Scientist: The site on HutX, a bacterial heme carrier protein, mixes greasy valines and methionines with lysines and arginines. How does an 88-residue minibinder suit both?

Target: MSDLQQKIKEQIQKDDKYTVAKLAQALNVKEIDILLNLPNEVATHANGDKFDEIIGELETWGEVLIVKNTPSFILEIRSKIGKGSYMRGYYNFSHEAPLSGHLKASDIDKIVFLSAKVVMGMISHSVMFLDKDGNDIFKVYVARDKNREFIPEQLEKFQALKKSFEK

Starting binder: MKLVFTLDGETVKLDVEKKDDGYDVEFSIFRNEDSFRIYVKNNKLKVFDSDDILLYSEEIEDDEDKIFDKIKEIYKEMFIARKDGEFY

The two are predicted to dock like this:
């Protein structure tokens, strides 16, 4: 276990309301350093060259919540991920779903499967697509129903995919 | 009662209602249909969403200044988490 992995485990034991941002601040490292060094129970990750395999699995999840934020814009889209296609190095999302557009797939450096605490200790389950600088390209969240319970089939698929990338 | 503070360059005003032996405040961050309710009673603070689902609970002293500070803290944390694309 690396020194950073051990420090993360110690911080999680001290604060049951940790977040990735709080851990990064407490340990004076980047959030990507936290994301790649969380325990398997909290996060697993793959290299970006697994994108085709991962996005293909997401096509089977039904409607998810897609999120992209910048300092000035928080974009939230409820959509299935339709079957996409490649042209000129771009992965092109299906026109058949609300999530449409063009993704330069070679810019994806890491894909993180995160089951981590967010505000007030609540847990969210997400797939994060990160560039070489560790910046968020976009995220996919496991959806919740009207009672804020995770959609069971979708959560099951998320956990299976996450577990398949354990170290 | 009005709880007033600055966040992200804007003035936030929360109407804190005193009920029986506690406090009640309902607020929204970005849209009214995504409202939250903080209820403080019997040394407990609880946060509910617009569908009355309990999101969070903690013990709190029966001290108005500490209660108001905690309400502000919760609002700010929820705003920051949503702005960072993490509150889902």
């Amino acid at each position: 276990m690396s020194d950073l992995q051990q420090k993360i485990k110690e911080q999680i034991q001290k604060d049951d309301k940790y977040t990735v941002a709080k851990l990064a601040q407490a340990l004076n490292v980047k959030e990507i350093d936290i994301l790649l060094n969380l325990p398997n129970e909290v996060a697993t990750h793959a290299n970006g060259d697994k994108f085709d395999e991962i996005i293909g699995e997401l096509e089977t999840w039904g409607e998810v919540l897609i999120v992209k934020n910048t300092p000035s814009f928080i974009l939230e889209i409820r959509s299935k991920i339709g079957k996409g296609s490649y042209m000129r190095g771009y992965y092109n999302f299906s026109h058949e779903a609300p999530l449409s557009g063009h993704l330069k797939a070679s810019d994806i450096d890491k894909i993180v499967f995160l089951s981590a605490k967010v505000v007030m200790g609540m847990i969210s389950h997400s797939v994060m697509f990160l560039d070489k600088d560790g910046n968020d390209i976009f995220k996919v969240y496991v959806a919740r129903d009207k009672n804020r319970e995770f959609i069971p089939e979708q959560l099951e698929k998320f956990q299976a995919l996450k577990k398949s990338f354990e170290k | 009662m009005k709880l007033v503070f600055t966040l992200d360059g804007e003035t936030v005003k929360l109407d804190v209602e005193k009920k029986d032996d506690g406090y009640d405040v309902e607020f929204s961050i970005f849209r009214n249909e995504d409202s939250f309710r903080i209820y403080v009673k019997n040394n407990k603070l609880k946060v509910f969403d617009s569908d009355d689902i309990l999101l969070y609970s903690e013990e709190i002293e029966d001290d108005e200044d500490k209660i108001f500070d905690k309400i502000k803290e919760i609002y700010k944390e929820m705003f920051i988490a949503r702005k960072d694309g993490e509150f889902y």

Colleague: The structures and binding outcomes here are all computational predictions from modelled interfaces, not measurements. Each trial mutates the reference, the best binder so far.

Scientist: Should I expect V47E to boost binding?

Colleague: No, expect a steep decline. V47, on the binder's fifth strand, rests against target M120, and with glutamate no reliable bound arrangement emerges. Burying a charge beside methionine is probably costly. The reference stays.

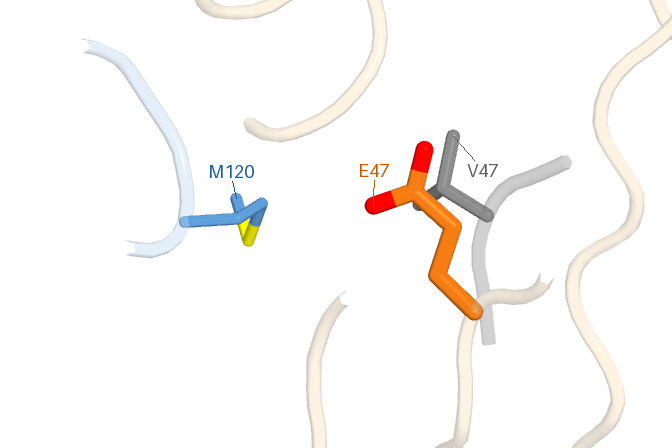
V47E near target M120, with the old side chain gray, the new one orange and target residues blue. In every panel, a dashed line is a polar contact in that particular model; the text goes by what most predictions agree on, which may be fewer bonds.

Scientist: Is Y56F with K83R likely to be harmful?

Colleague: No, likely beneficial, and the pair becomes the reference. On the sixth strand, Y56 touches target K17 and M120, whereas phenylalanine lies against M120 and M122. Binder E58 also gains a salt bridge to K17. In the helix, R83 only grazes target N69 and I74, which K83 engaged, and binder R82 loses its salt bridge to target E76. Dropping the hydroxyl may suit the methionines, but neither mutation is isolated.

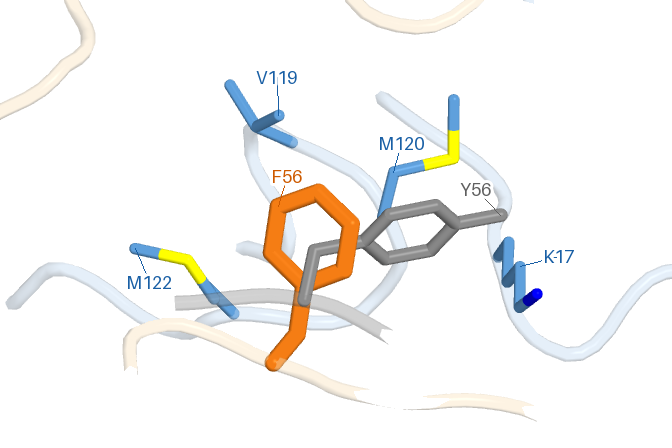
Y56F with target K17, V119, M120 and M122.

Scientist: Is binding lost with F56I and D84E together?

Colleague: Yes, predicted binding declines sharply, so both are dropped. Isoleucine still reaches target M120 and M122, and E84, in the helix, gains a backbone hydrogen bond to target K139. These contacts don't explain the loss.

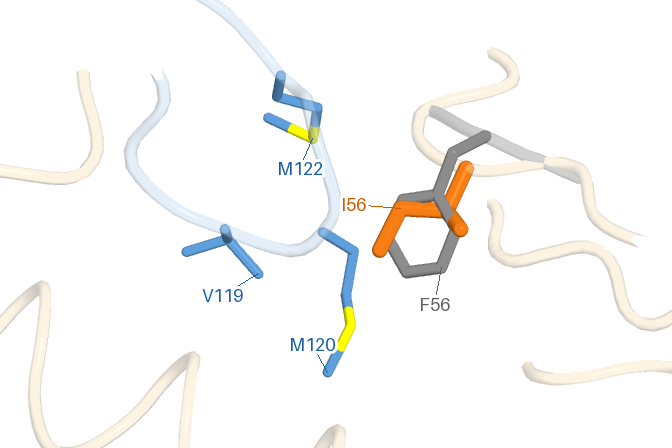
F56I with target V119, M120 and M122.

Scientist: Characterise the effect of E86W on binding.

Colleague: Neutral: predicted binding is about the same. E86, in the binder's tail loop, sits near the like charge of target E31. Tryptophan instead nestles against target L114, V118 and M128, with a backbone hydrogen bond to Y141. The added contact brings no evident advantage, and E86 stays.

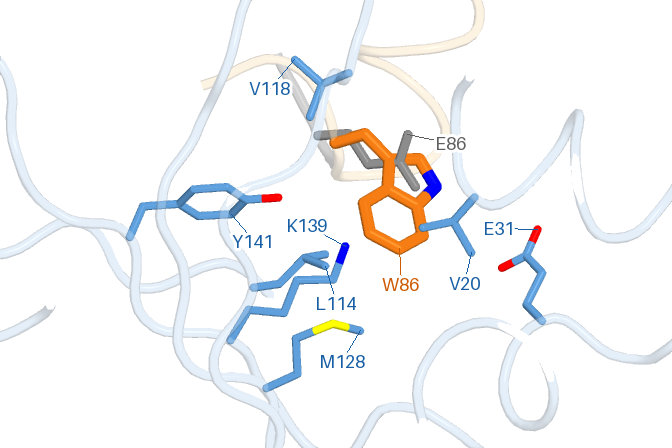
E86W with target residues including E31, L114, V118, M128 and Y141.

Scientist: Is E73L favourable or unfavourable?

Colleague: Neither; it looks neutral in the prediction and isn't kept. Both side chains lean from the helix onto target M120, so glutamate's carbon stem may already supply what leucine offers.

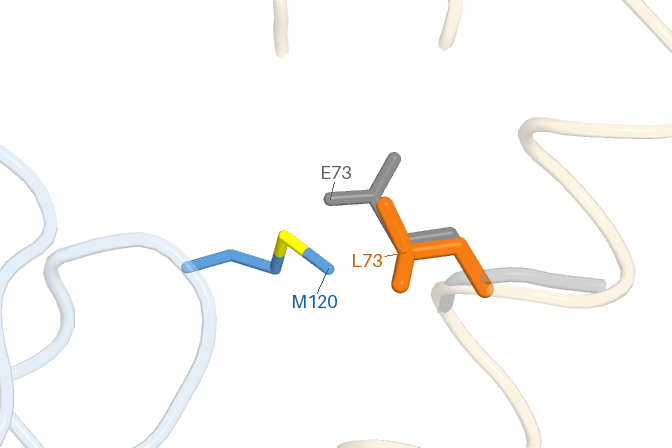
E73L beside target M120.

Scientist: Should E58K be considered a gain-of-binding variant?

Colleague: No, it is predicted to lose heavily and is discarded. E58, on the sixth strand, pairs with target K17, while the lysine variant has no dependable placement on the target. Turning attraction into repulsion is the likely cause.

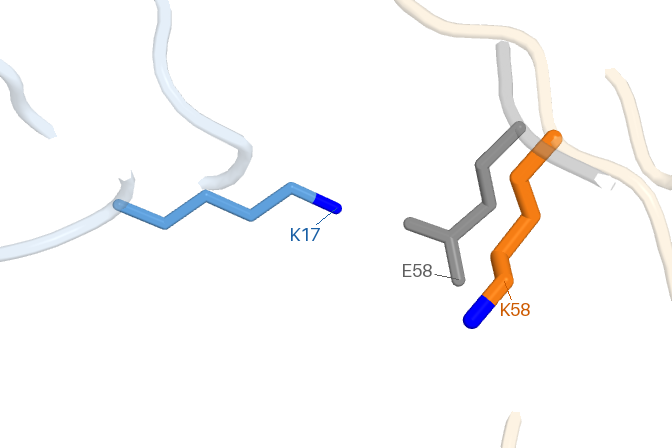
E58K beside target K17.

Scientist: Should I expect A81K with G85L to boost binding?

Colleague: No, expect a large decline, so neither is kept. Helix residue A81 skims target V118 and V119, and tail residue G85 hydrogen-bonds through its backbone to target K139 and Y141. The double mutant finds no convincing fit. Lysine may crowd the valines, or leucine may block a backbone shape that glycine allows; the two can't be separated.

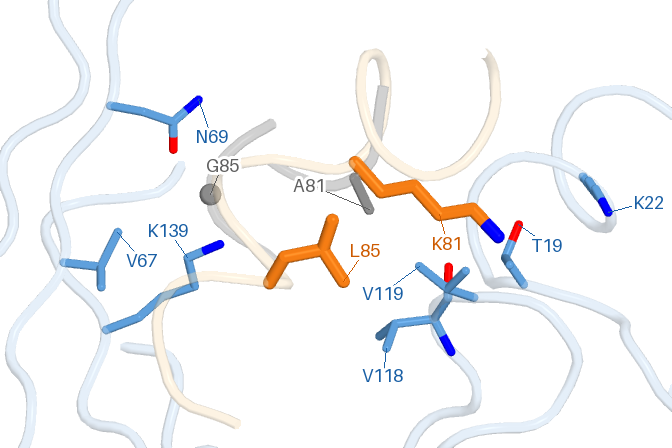
G85L and A81K laid onto the earlier design's pose, with target residues including V118, V119 and K139.

Scientist: Is R82K likely to be harmful?

Colleague: No, likely beneficial, and it joins the reference. Either side chain at this helix position merely brushes target I74. Elsewhere, binder F56 gains contact with target V119, and binder Y88 loses a backbone hydrogen bond to target S124. The benefit may be indirect, as the local contacts don't account for it.

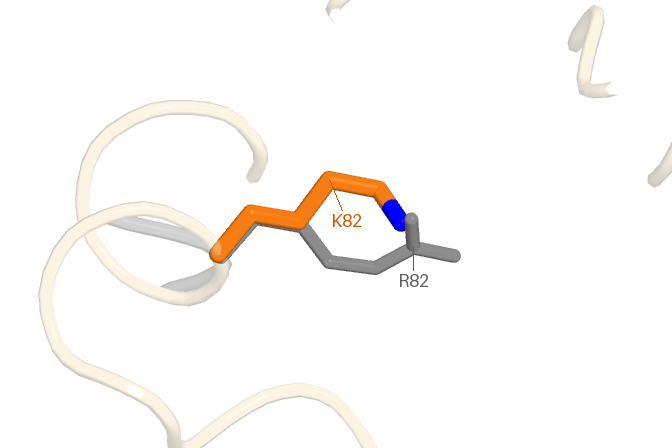
R82K, with no target residue close enough to be drawn.

Scientist: Is binding lost with E86N?

Colleague: No, it's predicted to be preserved, though the reference stands. Asparagine removes the like charge near target E31, touches V118 and hydrogen-bonds to K139 and Y141. With tryptophan also neutral, this tail position seems tolerant and the repulsion minor.

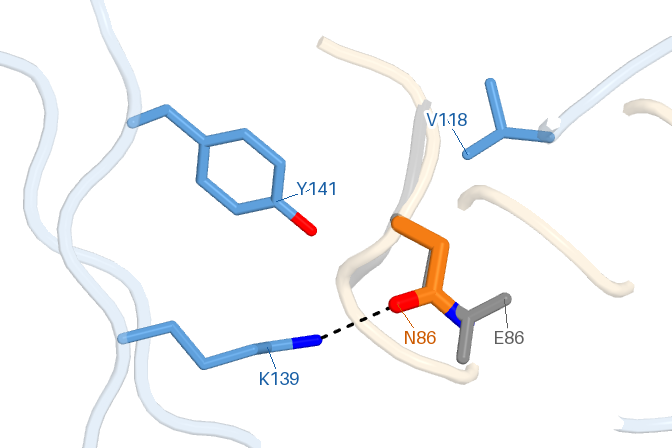
E86N with target V118, K139 and Y141.

Scientist: How would you characterise E58N?

Colleague: Unfavourable: predicted binding suffers, and E58 stays. The salt bridge to target K17 dwindles to a glancing contact, although binder Y88 regains its bond to target S124. Removing the charge hurts less than reversing it did, which suggests that this ion pair matters.

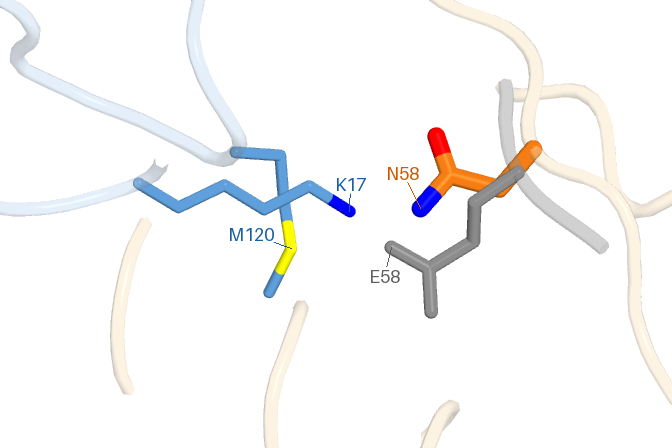
E58N with target K17 and M120.

Scientist: State whether M78T is favourable or unfavourable.

Colleague: Neither; it is modelled as neutral and isn't adopted. M78, in the helix, hardly reaches target V119, and threonine just skims V119 and M120. Binder L55 picks up target M122 while F56 loses V119, changes that may offset each other.

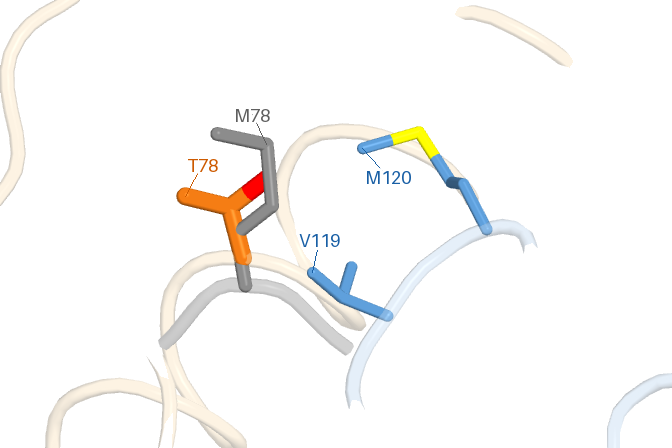
M78T with target V119 and M120.

Scientist: Does F56M with E73F count as a gain-of-binding variant?

Colleague: No, it loses predicted binding and is set aside. F56 spans target V119, M120 and M122, but methionine keeps only M120. E73 grazes M120, and phenylalanine there makes no lasting contact. Binder V47 and M78 move onto M120 without rescuing the pair. A ring at 56 may cover this patch best, although the mutations aren't tested separately.

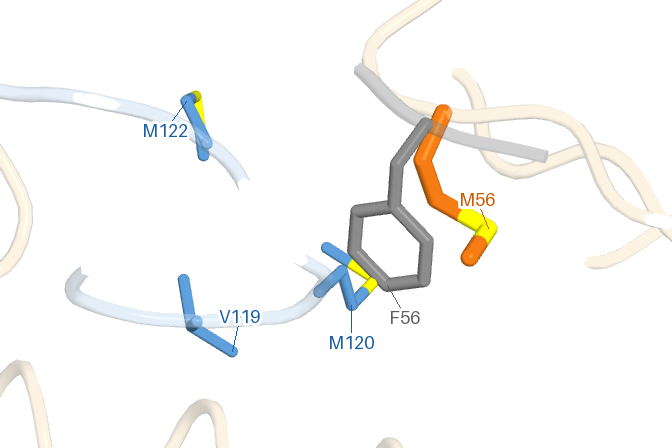
F56M with target V119, M120 and M122.

Scientist: Should I expect a boost from D84M?

Colleague: No, expect a decline, so D84 remains. Both residues bond to target K139 through the backbone. Binder R83 gains contact with target P71, while F56 loses V119. Glutamate here also appeared in a losing variant, so aspartate's short side chain may matter, but the contacts leave the cause unclear.

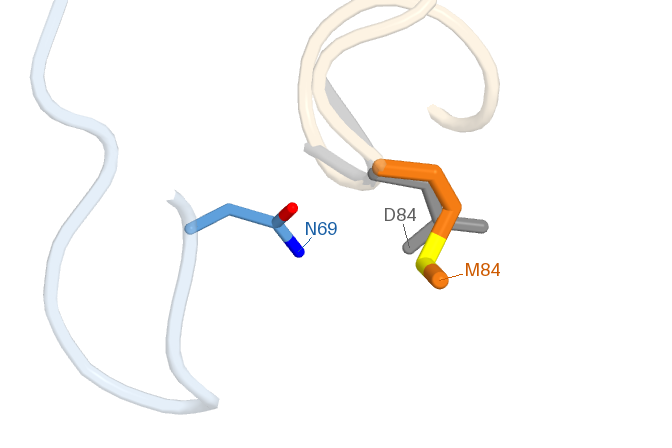
D84M near target N69.

Scientist: Is F87D likely to be harmful?

Colleague: No, likely beneficial, and it enters the reference. F87, in the tail, lies on target V119 and M122. Aspartate sits instead against L65 and Y141, with a backbone hydrogen bond to S124 and a salt bridge to R144. Binder D49 gains a salt bridge to target R148, and A81 settles on V119, though F56 loses V119 and D84 loses K139. The tail apparently shifts, and pairing acids with arginines plausibly outweighs losing the ring.

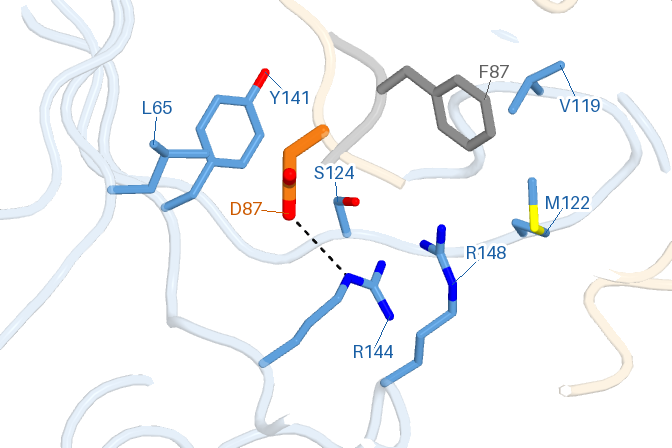
F87D with target L65, V119, M122, S124, Y141, R144 and R148.

Scientist: Is binding lost with M78V?

Colleague: Yes, computed binding declines, and M78 stays. Valine only skims target V119 and M120. Binder V47 gains M120, but E73 and E77 lose it, and F56 trades M122 for K17. That thinner cover of the methionines may be the cost. Similarly shaped threonine was neutral on an earlier reference, so size alone is a poor explanation.

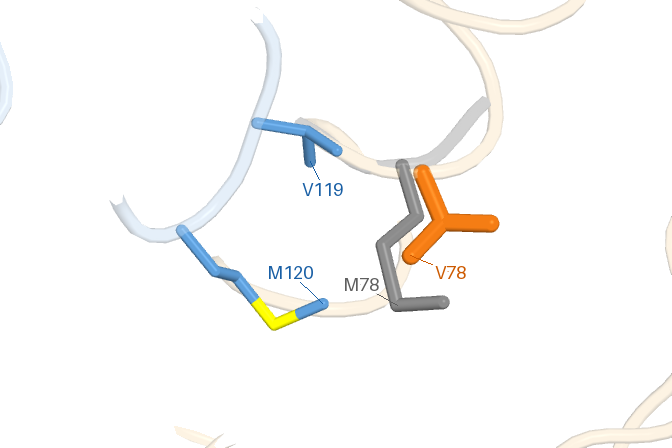
M78V with target V119 and M120.

Scientist: Which design comes out best?

Colleague: The one carrying Y56F, R82K, K83R and F87D. It is predicted to bind far better than the start, with a confidently modelled interface.

Final binder: MKLVFTLDGETVKLDVEKKDDGYDVEFSIFRNEDSFRIYVKNNKLKVFDSDDILLFSEEIEDDEDKIFDKIKEIYKEMFIAKRDGEDY

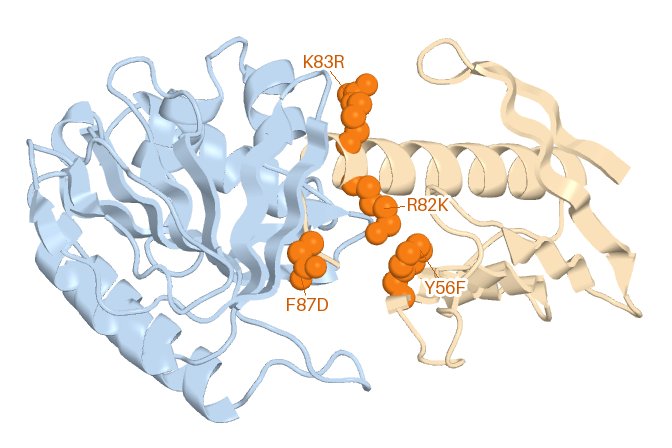
The final complex, with the target pale blue, the binder pale orange and side chains that differ from the start as orange spheres.

Scientist: So what does this target want from a binder?

Colleague: The predictions favour nonpolar cover for target V119, M120 and M122, supplied by binder F56, I74, A81 and Y88, with acids facing the surrounding positive charges. Binder E58 pairs with target K17, E77 with K22, D87 with R144 and D49 with R148. Of those acids, only positions 58 and 87 are tested directly. Binder G85 adds backbone hydrogen bonds to target K139 and Y141, and lysine is preferred to arginine at binder position 82.

Binder position 86 looks tolerant, and 73 accepts leucine. The predictions argue against glutamate at 47, losing the acid at 58, valine at 78 and methionine at 84. Less certainly, since those mutations come in pairs, they favour keeping a ring at 56 and small residues at 81 and 85.